# Fitting an antibody to the helices and loops of a cytochrome c domain

How does an antibody grip a surface where hydrophobic side chains are scattered among charges and hydroxyl groups? That is the problem at this site on a cytochrome c domain-containing protein from Cyanophyceae. Covering its leucines and methionine also means taking water away from their polar neighbours, which then need new partners.

Target sequence: MGAYLLSPADPYIKGVLSLSGDPMQGNAIFQMNCAGCHGFQAEGNVGPSLQGVSKRKSGYGLIHQVISGDTPPMPKFQPSEKEMADLLSYLETL

Starting antibody Fv: VH: EVQLVESGAEVKKPGSSVKVSCKASGGTPNNYGLSWVRQAPGQGLEWMGRIVMVFDSTRYAQKFQGRVTITADESTSTAYMELSSLRSEDTAVYYCARRDKETIPGVFAYWGQGTTVTVSS VL: QSALTQPASVSGSLGQSVTISCTGTSSDVEYNLFVSWYQQHPGKAPNLMIYDTNRPSGVSNRFSGSKSGNTASLTISGLQAEDEADYYCSSRRGRTQTVFGGGTKLTVL

Structure prediction before any mutation:
């Protein structure tokens, strides 16, 4: 069973992309779950810099990257649809 | 309760710059994107760019990249849009617009009254 | 090239219904097509009428939104004289930009 690639029609993906995000909550989620590897300012550390990431990846691509676990050592992380929308709205400010 | 109030009308010469302000009150204006949208006479709405004040994060439409600068003063909850190298086709009404914290991305629940900028020689 | 296409004008008689269409490109629009609708009277700022298929508080239930594929529709039932205005659809291009349709002039006969 290879990794499941969520289609853009997946209800979770559609749900996330249809929700408003709060970028302050997204920053909080990022600090708790992502900053250890990517840096508190998303500048890169163990993991790569995420500056400008929303220009490089679609909303679908970002969601898939976060939830899939396809790029070790980055762990799987599947928050609620609202939490993912919050995270995306923060990533869009980078 | 949320209100957006823009600066007054401007008449400018070609080649100059204009800076329009948008003061936000009510809600949490600094956390959410505030956009600038213009409308030339008899024409449609055109998104120019947005700022998220708390992160000083801007995005610009490709058409305006290099000519528009959006800034903010968080202490007064005021955004500014500066458009340089003005031409006659920049004559338009310039609106600021903001989403509600509860609405979906790209939804402009609140609009300023509009600032008329006229570019003429 | 990913413009939102609206008819330039539509008309309807008092008391009837009209539907205004908004069609995006076929690239990835179906998954990113989240459409809002704005009403604009002459000399006034636009006013939000519909976001996706939801109606903001204070907007008459005569206004409804729907979508199918890459086309969104605004339906106005029970047409009244004050419904005569310009109507714009709007959507996001990716996650960072907003686009507007060209606008539709509604004439109430």
């Amino acid at each position: 069973m290879g990794a499941y690639l969520l289609s853009p029609a997946d209800p979770y993906i559609k749900g996330v992309l249809s929700l408003s995000g709060d970028p302050m909550q997204g920053n909080a989620i990022f600090q708790m779950n992502c900053a250890g590897c990517h840096g508190f300012q998303a500048e890169g550390n163990v993991g790569p810099s995420l500056q400008g990431v929303s220009k490089r990846k679609s909303g679908y691509g970002l969601i898939h990257q976060v939830i899939s676990g396809d790029t070790p050592p980055m762990p799987k992380f599947q928050p609620s649809e609202k939490e993912m929308a919050d995270l995306l709205s923060y990533l869009e400010t980078l | 309760e949320v209100q957006l109030v823009e600066s007054g009308a401007e008449v400018k010469k070609p080649g100059s710059s204009v800076k329009v302000s948008c003061k936000a009150s009510g809600g949490t204006p600094n956390n959410y994107g505030l956009s600038w949208v213009r409308q030339a006479p008899g024409q449609g709405l055109e998104w120019m760019g947005r700022i998220v004040m708390v992160f000083d994060s801007t995005r610009y439409a490709q058409k305006f990249q290099g000519r528009v600068t959006i800034t903010a003063d968080e202490s007064t909850s005021t955004a500014y849009m500066e458009l340089s190298s003005l031409r006659s086709e920049d004559t338009a009404v310039y609106y600021c617009a903001r989403r509600d914290k509860e609405t979906i991305p790209g939804v402009f629940a609140y609009w300023g009254q509009g600032t008329t900028v006229t570019v003429s020689s | 090239q990913s413009a939102l296409t609206q008819p330039a004008s539509v008309s309807g008689s008092l008391g009837q219904s009209v539907t205004i269409s908004c069609t995006g490109t076929s690239s990835d629009v179906e998954y990113n097509l989240f459409v809002s609708w704005y009403q604009q009277h002459p000399g006034k700022a636009p006013n939000l009428m519909i976001y996706d298929t939801n109606r903001p508080s204070g907007v008459s239930n005569r206004f409804s939104g729907s979508k199918s594929g890459n086309t969104a529709s605004l339906t106005i039932s029970g047409l009244q004289a004050e419904d005569e205005a310009d109507y714009y659809c709007s959507s996001r291009r990716g996650r960072t930009q907003t686009v507007f349709g060209g606008g539709t002039k509604l004439t109430v006969l």

All structures and binding changes here come from computer predictions of the interface, and none is measured. Numbering is sequential along each chain rather than following an antibody scheme. Antibody residues are labelled VH or VL, and unlabelled residues belong to the target. Each mutant is built on, and compared with, the template, meaning the best design so far.

## The heavy-chain loops at Met24 and Ser20

The first mutant pairs VH N31D with VL F34L and ranks worse, so the starting design remains the template. There, VH Asn31 rests against Met24 and VL Phe34 grazes Ser18. The mutant cannot be placed reliably on the target. A new charge beside methionine or the loss of an aromatic ring could each be responsible.

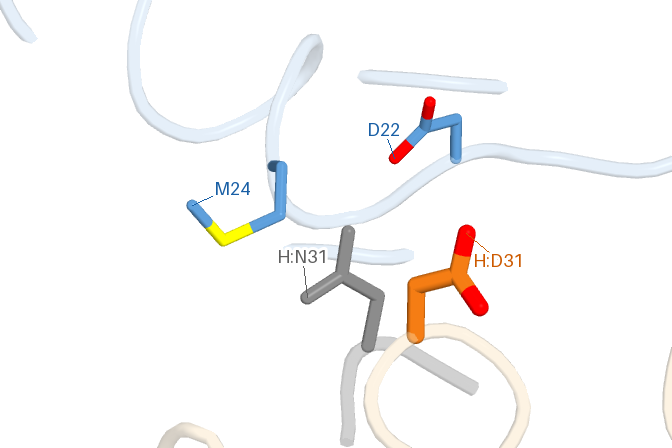
VH N31D beside target Asp22 and Met24, with the old side chain in gray, the new one in orange and target residues in blue. Only one of the repeated predictions is pictured each time, with dashes for its possible hydrogen bonds; the text counts only contacts that most of the models share.

Combining VH K101R and V107A with VL N32M and G94N gives a mutant that ranks better and becomes the template. Where VH Lys101 only brushes Ser20, the arginine hydrogen-bonds to it through its backbone. VH position 107 has no lasting contact either way, VL Met32 gives up a faint touch on Leu17, and VL Asn94 gains one on Ser54.

Elsewhere, VH Arg99 settles against Ser20 and VL Phe34 against Lys14, while VL Tyr31 leaves Pro8. The loops may be seated better, though no single substitution can take the credit.

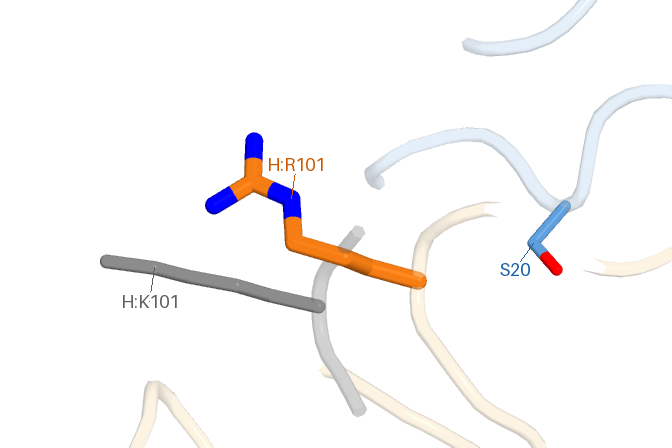
VH K101R beside target Ser20.

## The edge around Glu92, Thr93 and Tyr60

With VL D28N and R95L, the design ranks about the same, and the template is kept. VL position 28 makes no stable contact before or after. VL Arg95 lies against Gly59 and Leu88 and forms a salt bridge with Glu92, whereas the leucine simply touches Ser54, Gly59 and Glu92. VH Arg99 and VH Arg101 also lose contacts with Ser20. The salt bridge seems replaceable here, perhaps because pairing charges barely repays the cost of removing their water.

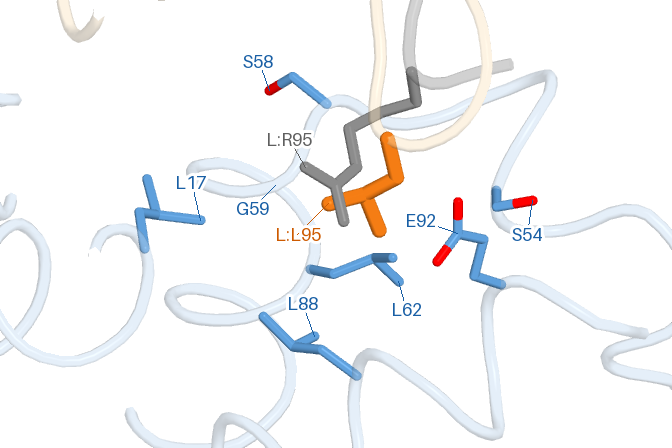
VL R95L among target Ser54, Gly59, Leu88 and Glu92.

VH S57A together with VL V29Y ranks worse and is set aside. VH Ser57 sits against Thr93 and hydrogen-bonds to its backbone; alanine keeps the contact but has no hydroxyl for the bond. VL Tyr29 meets Pro8 and Tyr60 just as the valine does, and VH Arg101 loses its bond to Ser20. The missing hydroxyl is a plausible cause, although it is not tested alone.

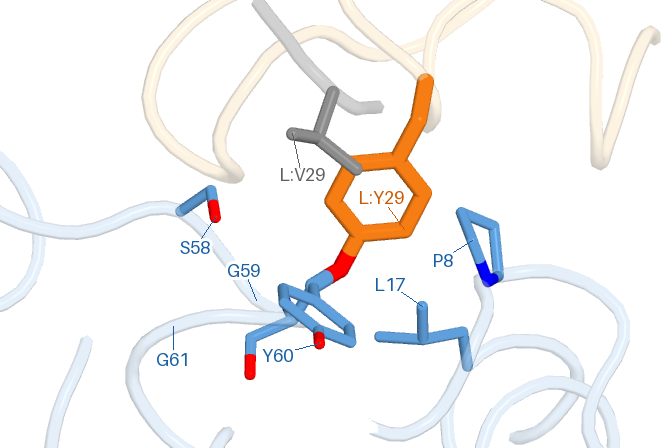
VL V29Y near target Pro8, Gly59 and Tyr60.

A mutant carrying VH E102Y, I104E and P105A along with VL V29Y ranks about level with the template, which stays. VH Tyr102 trades a glancing contact with Ser20 for packing against Leu19 and Lys82, and VH Glu104 keeps the isoleucine's contact with Ser18. This time VL Tyr29 adds a hydrogen bond to the Tyr60 backbone.

Against that, VH Ala105 hardly reaches Ser20, where the proline rests, VH Arg101 loses its Ser20 bond, and VL Phe34 leaves Lys14. Gains and losses may cancel.

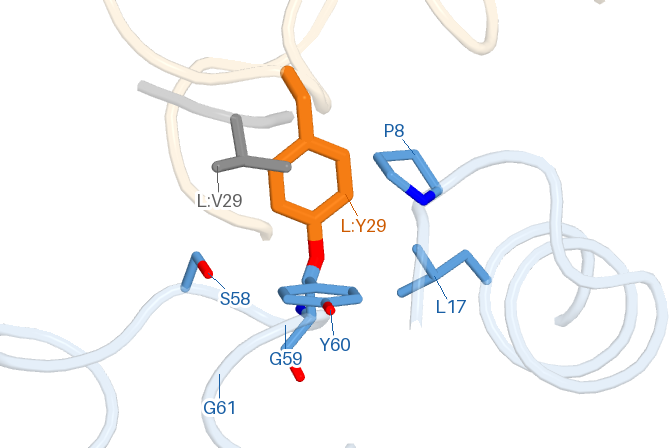
VL V29Y in this combination, with target Pro8, Tyr60 and Gly61.

## CDR-H2 and the patch from Pro23 to Thr93

The combination of VH V54Y, S57T, D100S and R101S ranks far worse and is dropped. In the template, VH Val54 touches Met24, VH Ser57 bonds to Thr93, and the backbones of VH Asp100 and VH Arg101 bond to Ser20. No dependable complex emerges for the mutant. Threonine retains a hydroxyl, so that group alone cannot rescue this set. Extra bulk in CDR-H2 or a reshaped CDR-H3 might be the trouble.

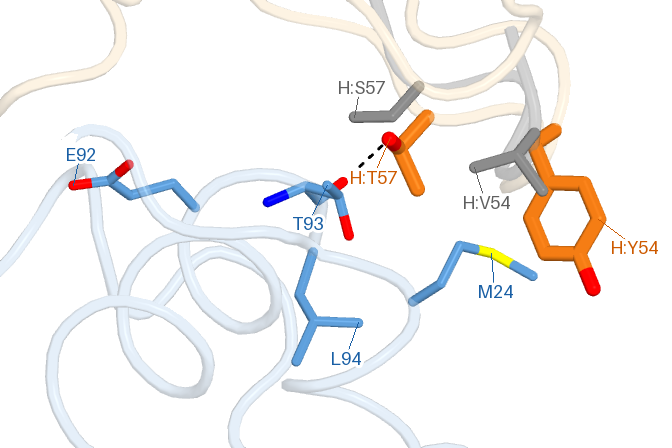
VH S57T and V54Y with target Met24, Glu92, Thr93 and Leu94.

VH Y32V, S57R and R99S, joined by VL V29F, also rank far worse, leaving the template unchanged. The original side chains meet Pro23 (VH Tyr32), Thr93 (VH Ser57), Ser20 (VH Arg99), and Pro8 and Tyr60 (VL Val29). A long, charged arginine may fit poorly where serine approaches the target backbone, but the mutant's position is too uncertain to tell.

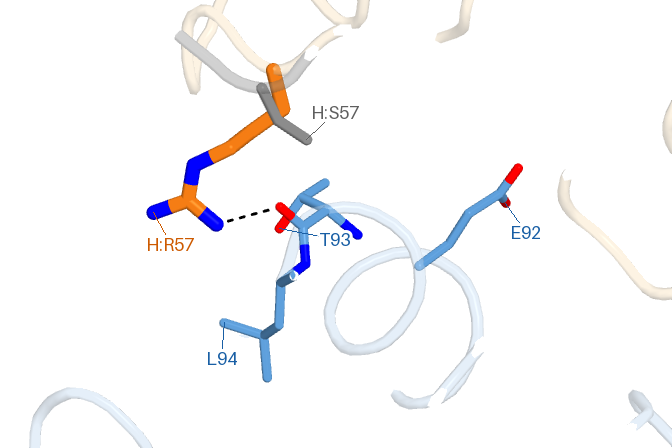
VH S57R beside target Glu92, Thr93 and Leu94.

When VH F55I and R59W come with VL R92N, the mutant ranks far worse and is discarded. VH Phe55 normally nestles among Pro23, Met24, Asn27, Tyr90 and Thr93. VH Arg59 bonds to the backbones of Glu92 and Leu94 despite lying against the like-charged Lys55, while VL Arg92 only skims Glu92.

With no trustworthy structure for the mutant, chemistry is the only guide. Isoleucine probably cannot cover what a flat ring covers, and tryptophan offers fewer hydrogen-bond donors than arginine.

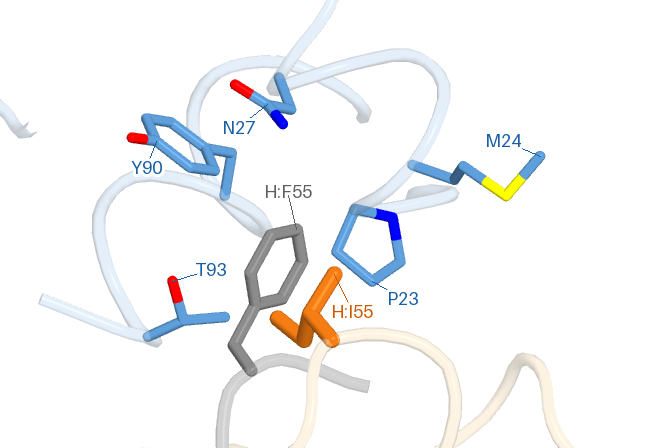
VH F55I among target Pro23, Met24, Asn27, Tyr90 and Thr93.

## CDR-H3 along the Ser20 loop

VH T103L with I104P ranks better, and both substitutions enter the template. VH Leu103 keeps the threonine's backbone bond to Ser20 and adds a bond between the two main chains. VH Pro104 still lies against Ser18, and its backbone now bonds to Ser20 as well. VH Arg101 exchanges its earlier Ser20 bond for main-chain pairing with Ser20 and Gly21.

Side chains change, yet the new bonds come from the backbone. Proline restricts backbone rotation, so the pair may favor a loop shape that matches the target's.

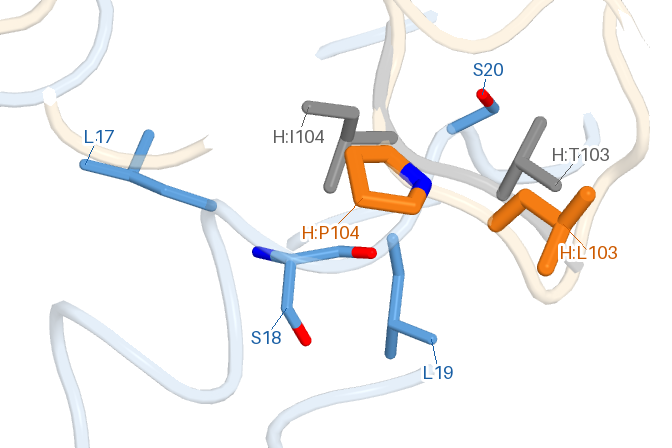
VH I104P and T103L along target Leu17, Ser18, Leu19 and Ser20.

At the same positions, VH L103T and P104L rank worse and are not kept. VH Thr103 loses the main-chain pairing with Ser20. VH Leu104 touches Leu19 as well as Ser18 but gives up its Ser20 bond. VH Asp100 also releases Ser20, and VH Asn31 and VH Tyr32 lose contacts with Asp22.

New bonds from VH Arg99 to Gly21 and VH Arg101 to Ser20, plus VL Thr96 meeting Ser54, do not compensate. Loop shape again looks important, though the two positions remain unseparated.

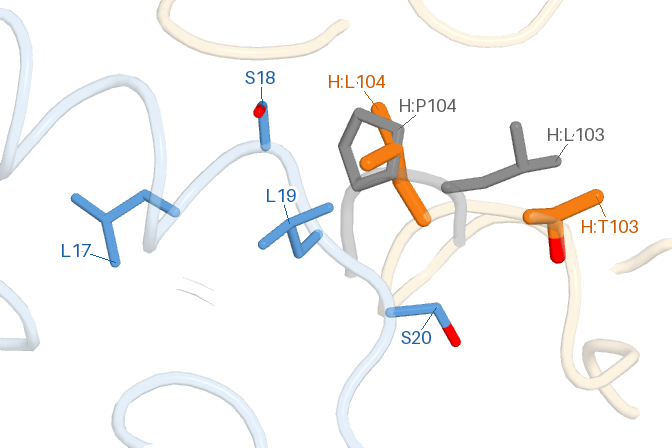
VH P104L and L103T along target Leu17, Ser18, Leu19 and Ser20.

## Between Ser20 and the C-terminal helix

Pairing VH F55K with P105H yields a mutant that ranks far worse, so the template stands. The substitutions remove the ring between Met24 and Tyr90 and the proline against Ser20, and the prediction settles on no clear arrangement. Burying a lysine charge in the ring's place is probably costly, and histidine may crowd or loosen CDR-H3.

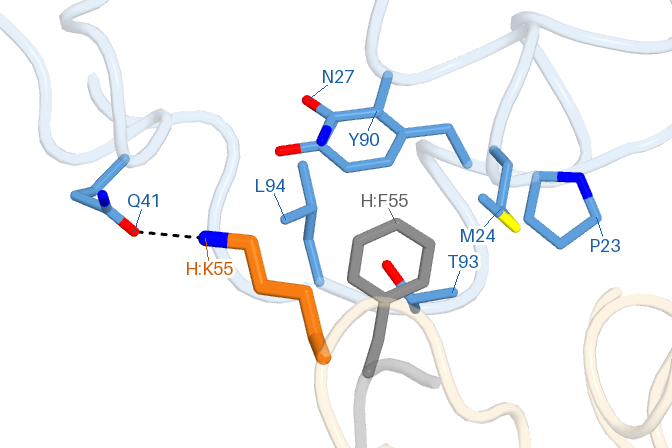
VH F55K among target Pro23, Met24, Asn27, Tyr90 and Thr93.

VH S57Y and L103I plus VL V29I and T96Q rank far worse and go no further. In the template, VH Ser57 bonds to Thr93 and VH Leu103 to Ser20, whereas VL Val29 and VL Thr96 merely graze Tyr60 and Glu92, respectively. The new contacts cannot be read with confidence. Tyrosine may be too large for the serine's place, and isoleucine's branch next to the backbone could disturb CDR-H3.

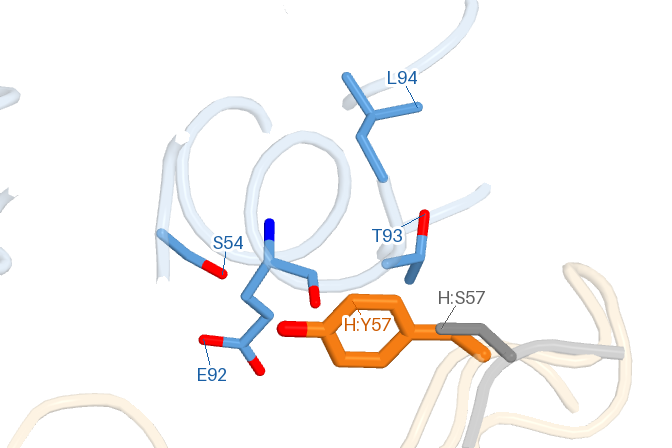
VH S57Y laid onto the template's pose, near target Ser54, Glu92, Thr93 and Leu94.

The mutant with VH R50L, VH P105R and VL E30I ranks far worse and is rejected. VH Arg50 bonds to the Glu92 backbone and VL Glu30 to the backbones of Gly59 and Tyr60, which hydrocarbon side chains cannot do. A long arginine also replaces compact VH Pro105 at Ser20. Any of these could matter, and there is no reliable complex to decide among them.

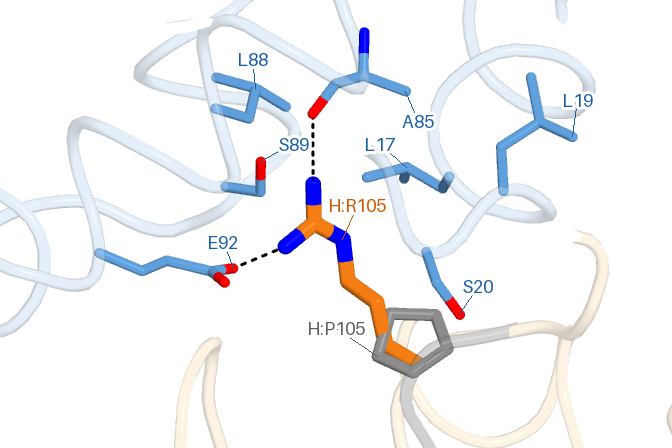
VH P105R with target Leu19, Ser20, Ala85, Ser89 and Glu92.

Introducing VH R59S and L103N with VL R95K makes the design rank far worse, and the template again holds. Its placement on the target is unresolved. Serine is probably too short to reproduce the bonds from VH Arg59 to Ser54, Glu92 and Leu94, and VH Asn103 may alter the pairing with Ser20. Lysine keeps the charge that VL Arg95 offers Glu92, though not its geometry.

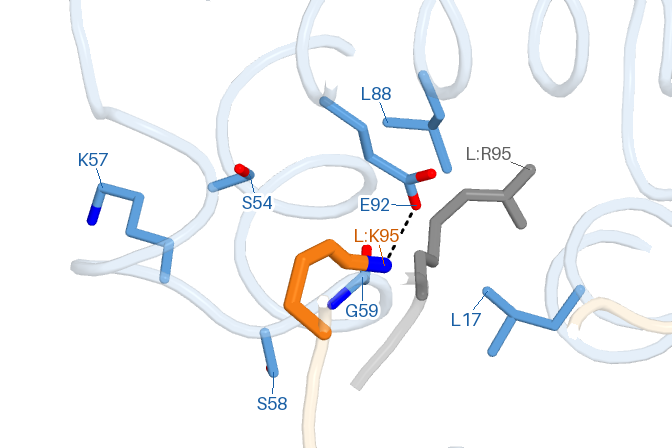
VL R95K near target Leu17, Gly59, Leu88 and Glu92.

VH D100N with VL L33Y and R95Y ranks worse and is left behind. VL Tyr33 extends the leucine's contacts with Pro8 and Leu17 to Ile13 and Lys14, and bonds to the Pro8 backbone. VL Tyr95 exchanges the Glu92 salt bridge for packing across Leu17, Leu88, Ser89 and Glu92, with hydrogen bonds to Ala85 and Ser89. VH Arg50 pairs with Glu92 instead.

Meanwhile, VH Asn100 loses its hold on Ser20, VH Arg101 loses its main-chain pairing with Ser20 and Gly21, and VH Arg99 switches from packing to hydrogen bonding there. The broader light-chain contact apparently cannot offset a disturbed CDR-H3.

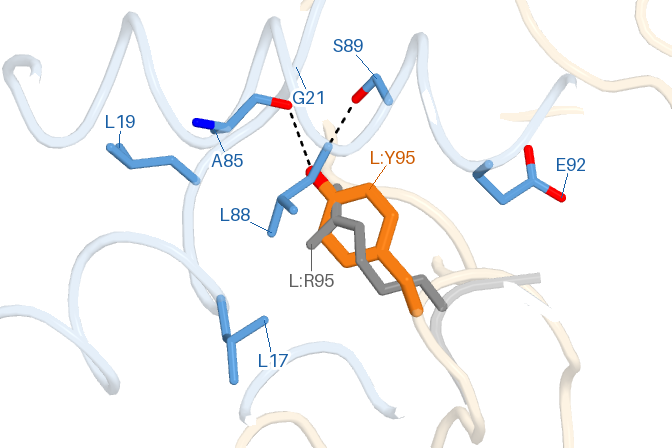
VL R95Y among target Leu17, Ala85, Leu88, Ser89 and Glu92.

## CDR-H3 and its neighbouring loops

With VH M53I, VH R99P and VL R92Q, the mutant ranks better and takes over as the template. VH Arg99 lies against Ser20 and forms a salt bridge with Glu92, while the proline only brushes Ser20. VH position 53 has no persistent contact either way, and VL Gln92 drops a faint one with Leu17.

VL Arg95 gains a bond to the Leu17 backbone, but the bonds from VH Arg50 to Glu92 and VL Glu30 to Gly59 disappear, as does the contact of VL Leu33 with Pro8. These contacts do not explain the improvement. Proline may stiffen the base of CDR-H3, or removing arginines may ease repulsion within the antibody.

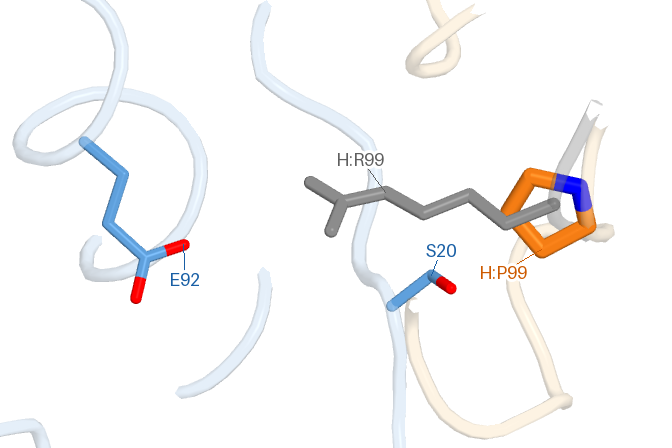
VH R99P with target Ser20 and Glu92.

VH E102H alongside VL D52Y ranks far worse, and neither is adopted. The histidine keeps the glutamate's light contacts with Ser18 and Leu19 but not Lys82. VL Tyr52 hydrogen-bonds to Lys14, which the aspartate only grazes. Both substitutions remove a negative charge near a target lysine, possibly weakening longer-range attraction. The cost may also be indirect, since VH Arg101 loses its main-chain pairing with Ser20 and Gly21 and VH Phe55 slips off Asn27.

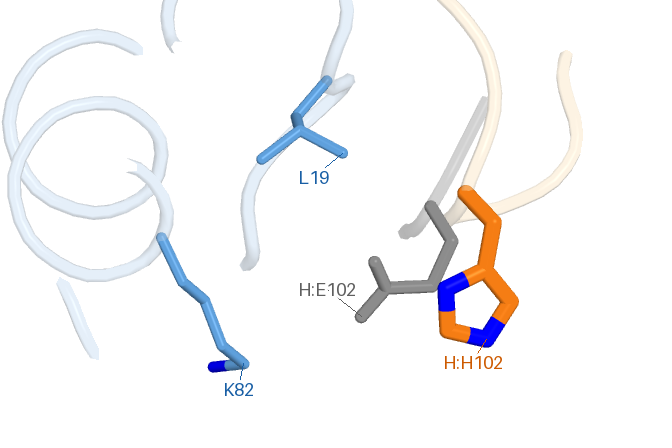
VH E102H beside target Leu19 and Lys82.

## The whole interface

The best design carries VH M53I, R99P, K101R, T103L, I104P and V107A, with VL N32M, R92Q and G94N. It ranks far better than the start, and its interface is predicted with confidence.

Final antibody Fv: VH: EVQLVESGAEVKKPGSSVKVSCKASGGTPNNYGLSWVRQAPGQGLEWMGRIVIVFDSTRYAQKFQGRVTITADESTSTAYMELSSLRSEDTAVYYCARPDRELPPGAFAYWGQGTTVTVSS VL: QSALTQPASVSGSLGQSVTISCTGTSSDVEYMLFVSWYQQHPGKAPNLMIYDTNRPSGVSNRFSGSKSGNTASLTISGLQAEDEADYYCSSQRNRTQTVFGGGTKLTVL

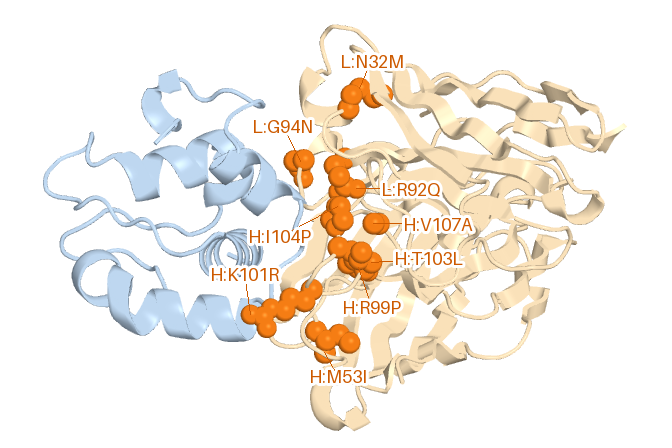
The final complex, with the target in pale blue, the antibody in pale orange and side chains that differ from the start as orange spheres.

The predictions favor a CDR-H3 whose backbone pairs with target Ser20 and Gly21. VH Asp100, Arg101, Leu103 and Pro104 supply the backbone bonds to this loop, and in the final model VH Arg101 also forms a salt bridge with Asp86. Side chains here seem to matter largely for the shape they give the loop.

In CDR-H2, the favored pattern is an aromatic VH Phe55 between Met24 and Tyr90, a small hydroxyl-bearing VH Ser57 at Thr93, and a long hydrogen-bond donor, VH Arg59, reaching Ser54 and the Glu92 backbone. Every mutant altering one of these ranks worse or far worse, though always with other substitutions present. Hydrophobic VL Leu33 and VL Phe34 cover Leu17, and VL Arg95 links Glu92 to the backbone of Leu17, Leu19 and Ser20, although an earlier template tolerates leucine there.

For predicted binding, it looks best to avoid bulk at VH positions 57 and 105, a charge in place of VH Phe55, and the joint loss of the acidic residues near Lys14 and Lys82. The models also argue against adding contacts elsewhere at the expense of the backbone pairing at Ser20 and Gly21.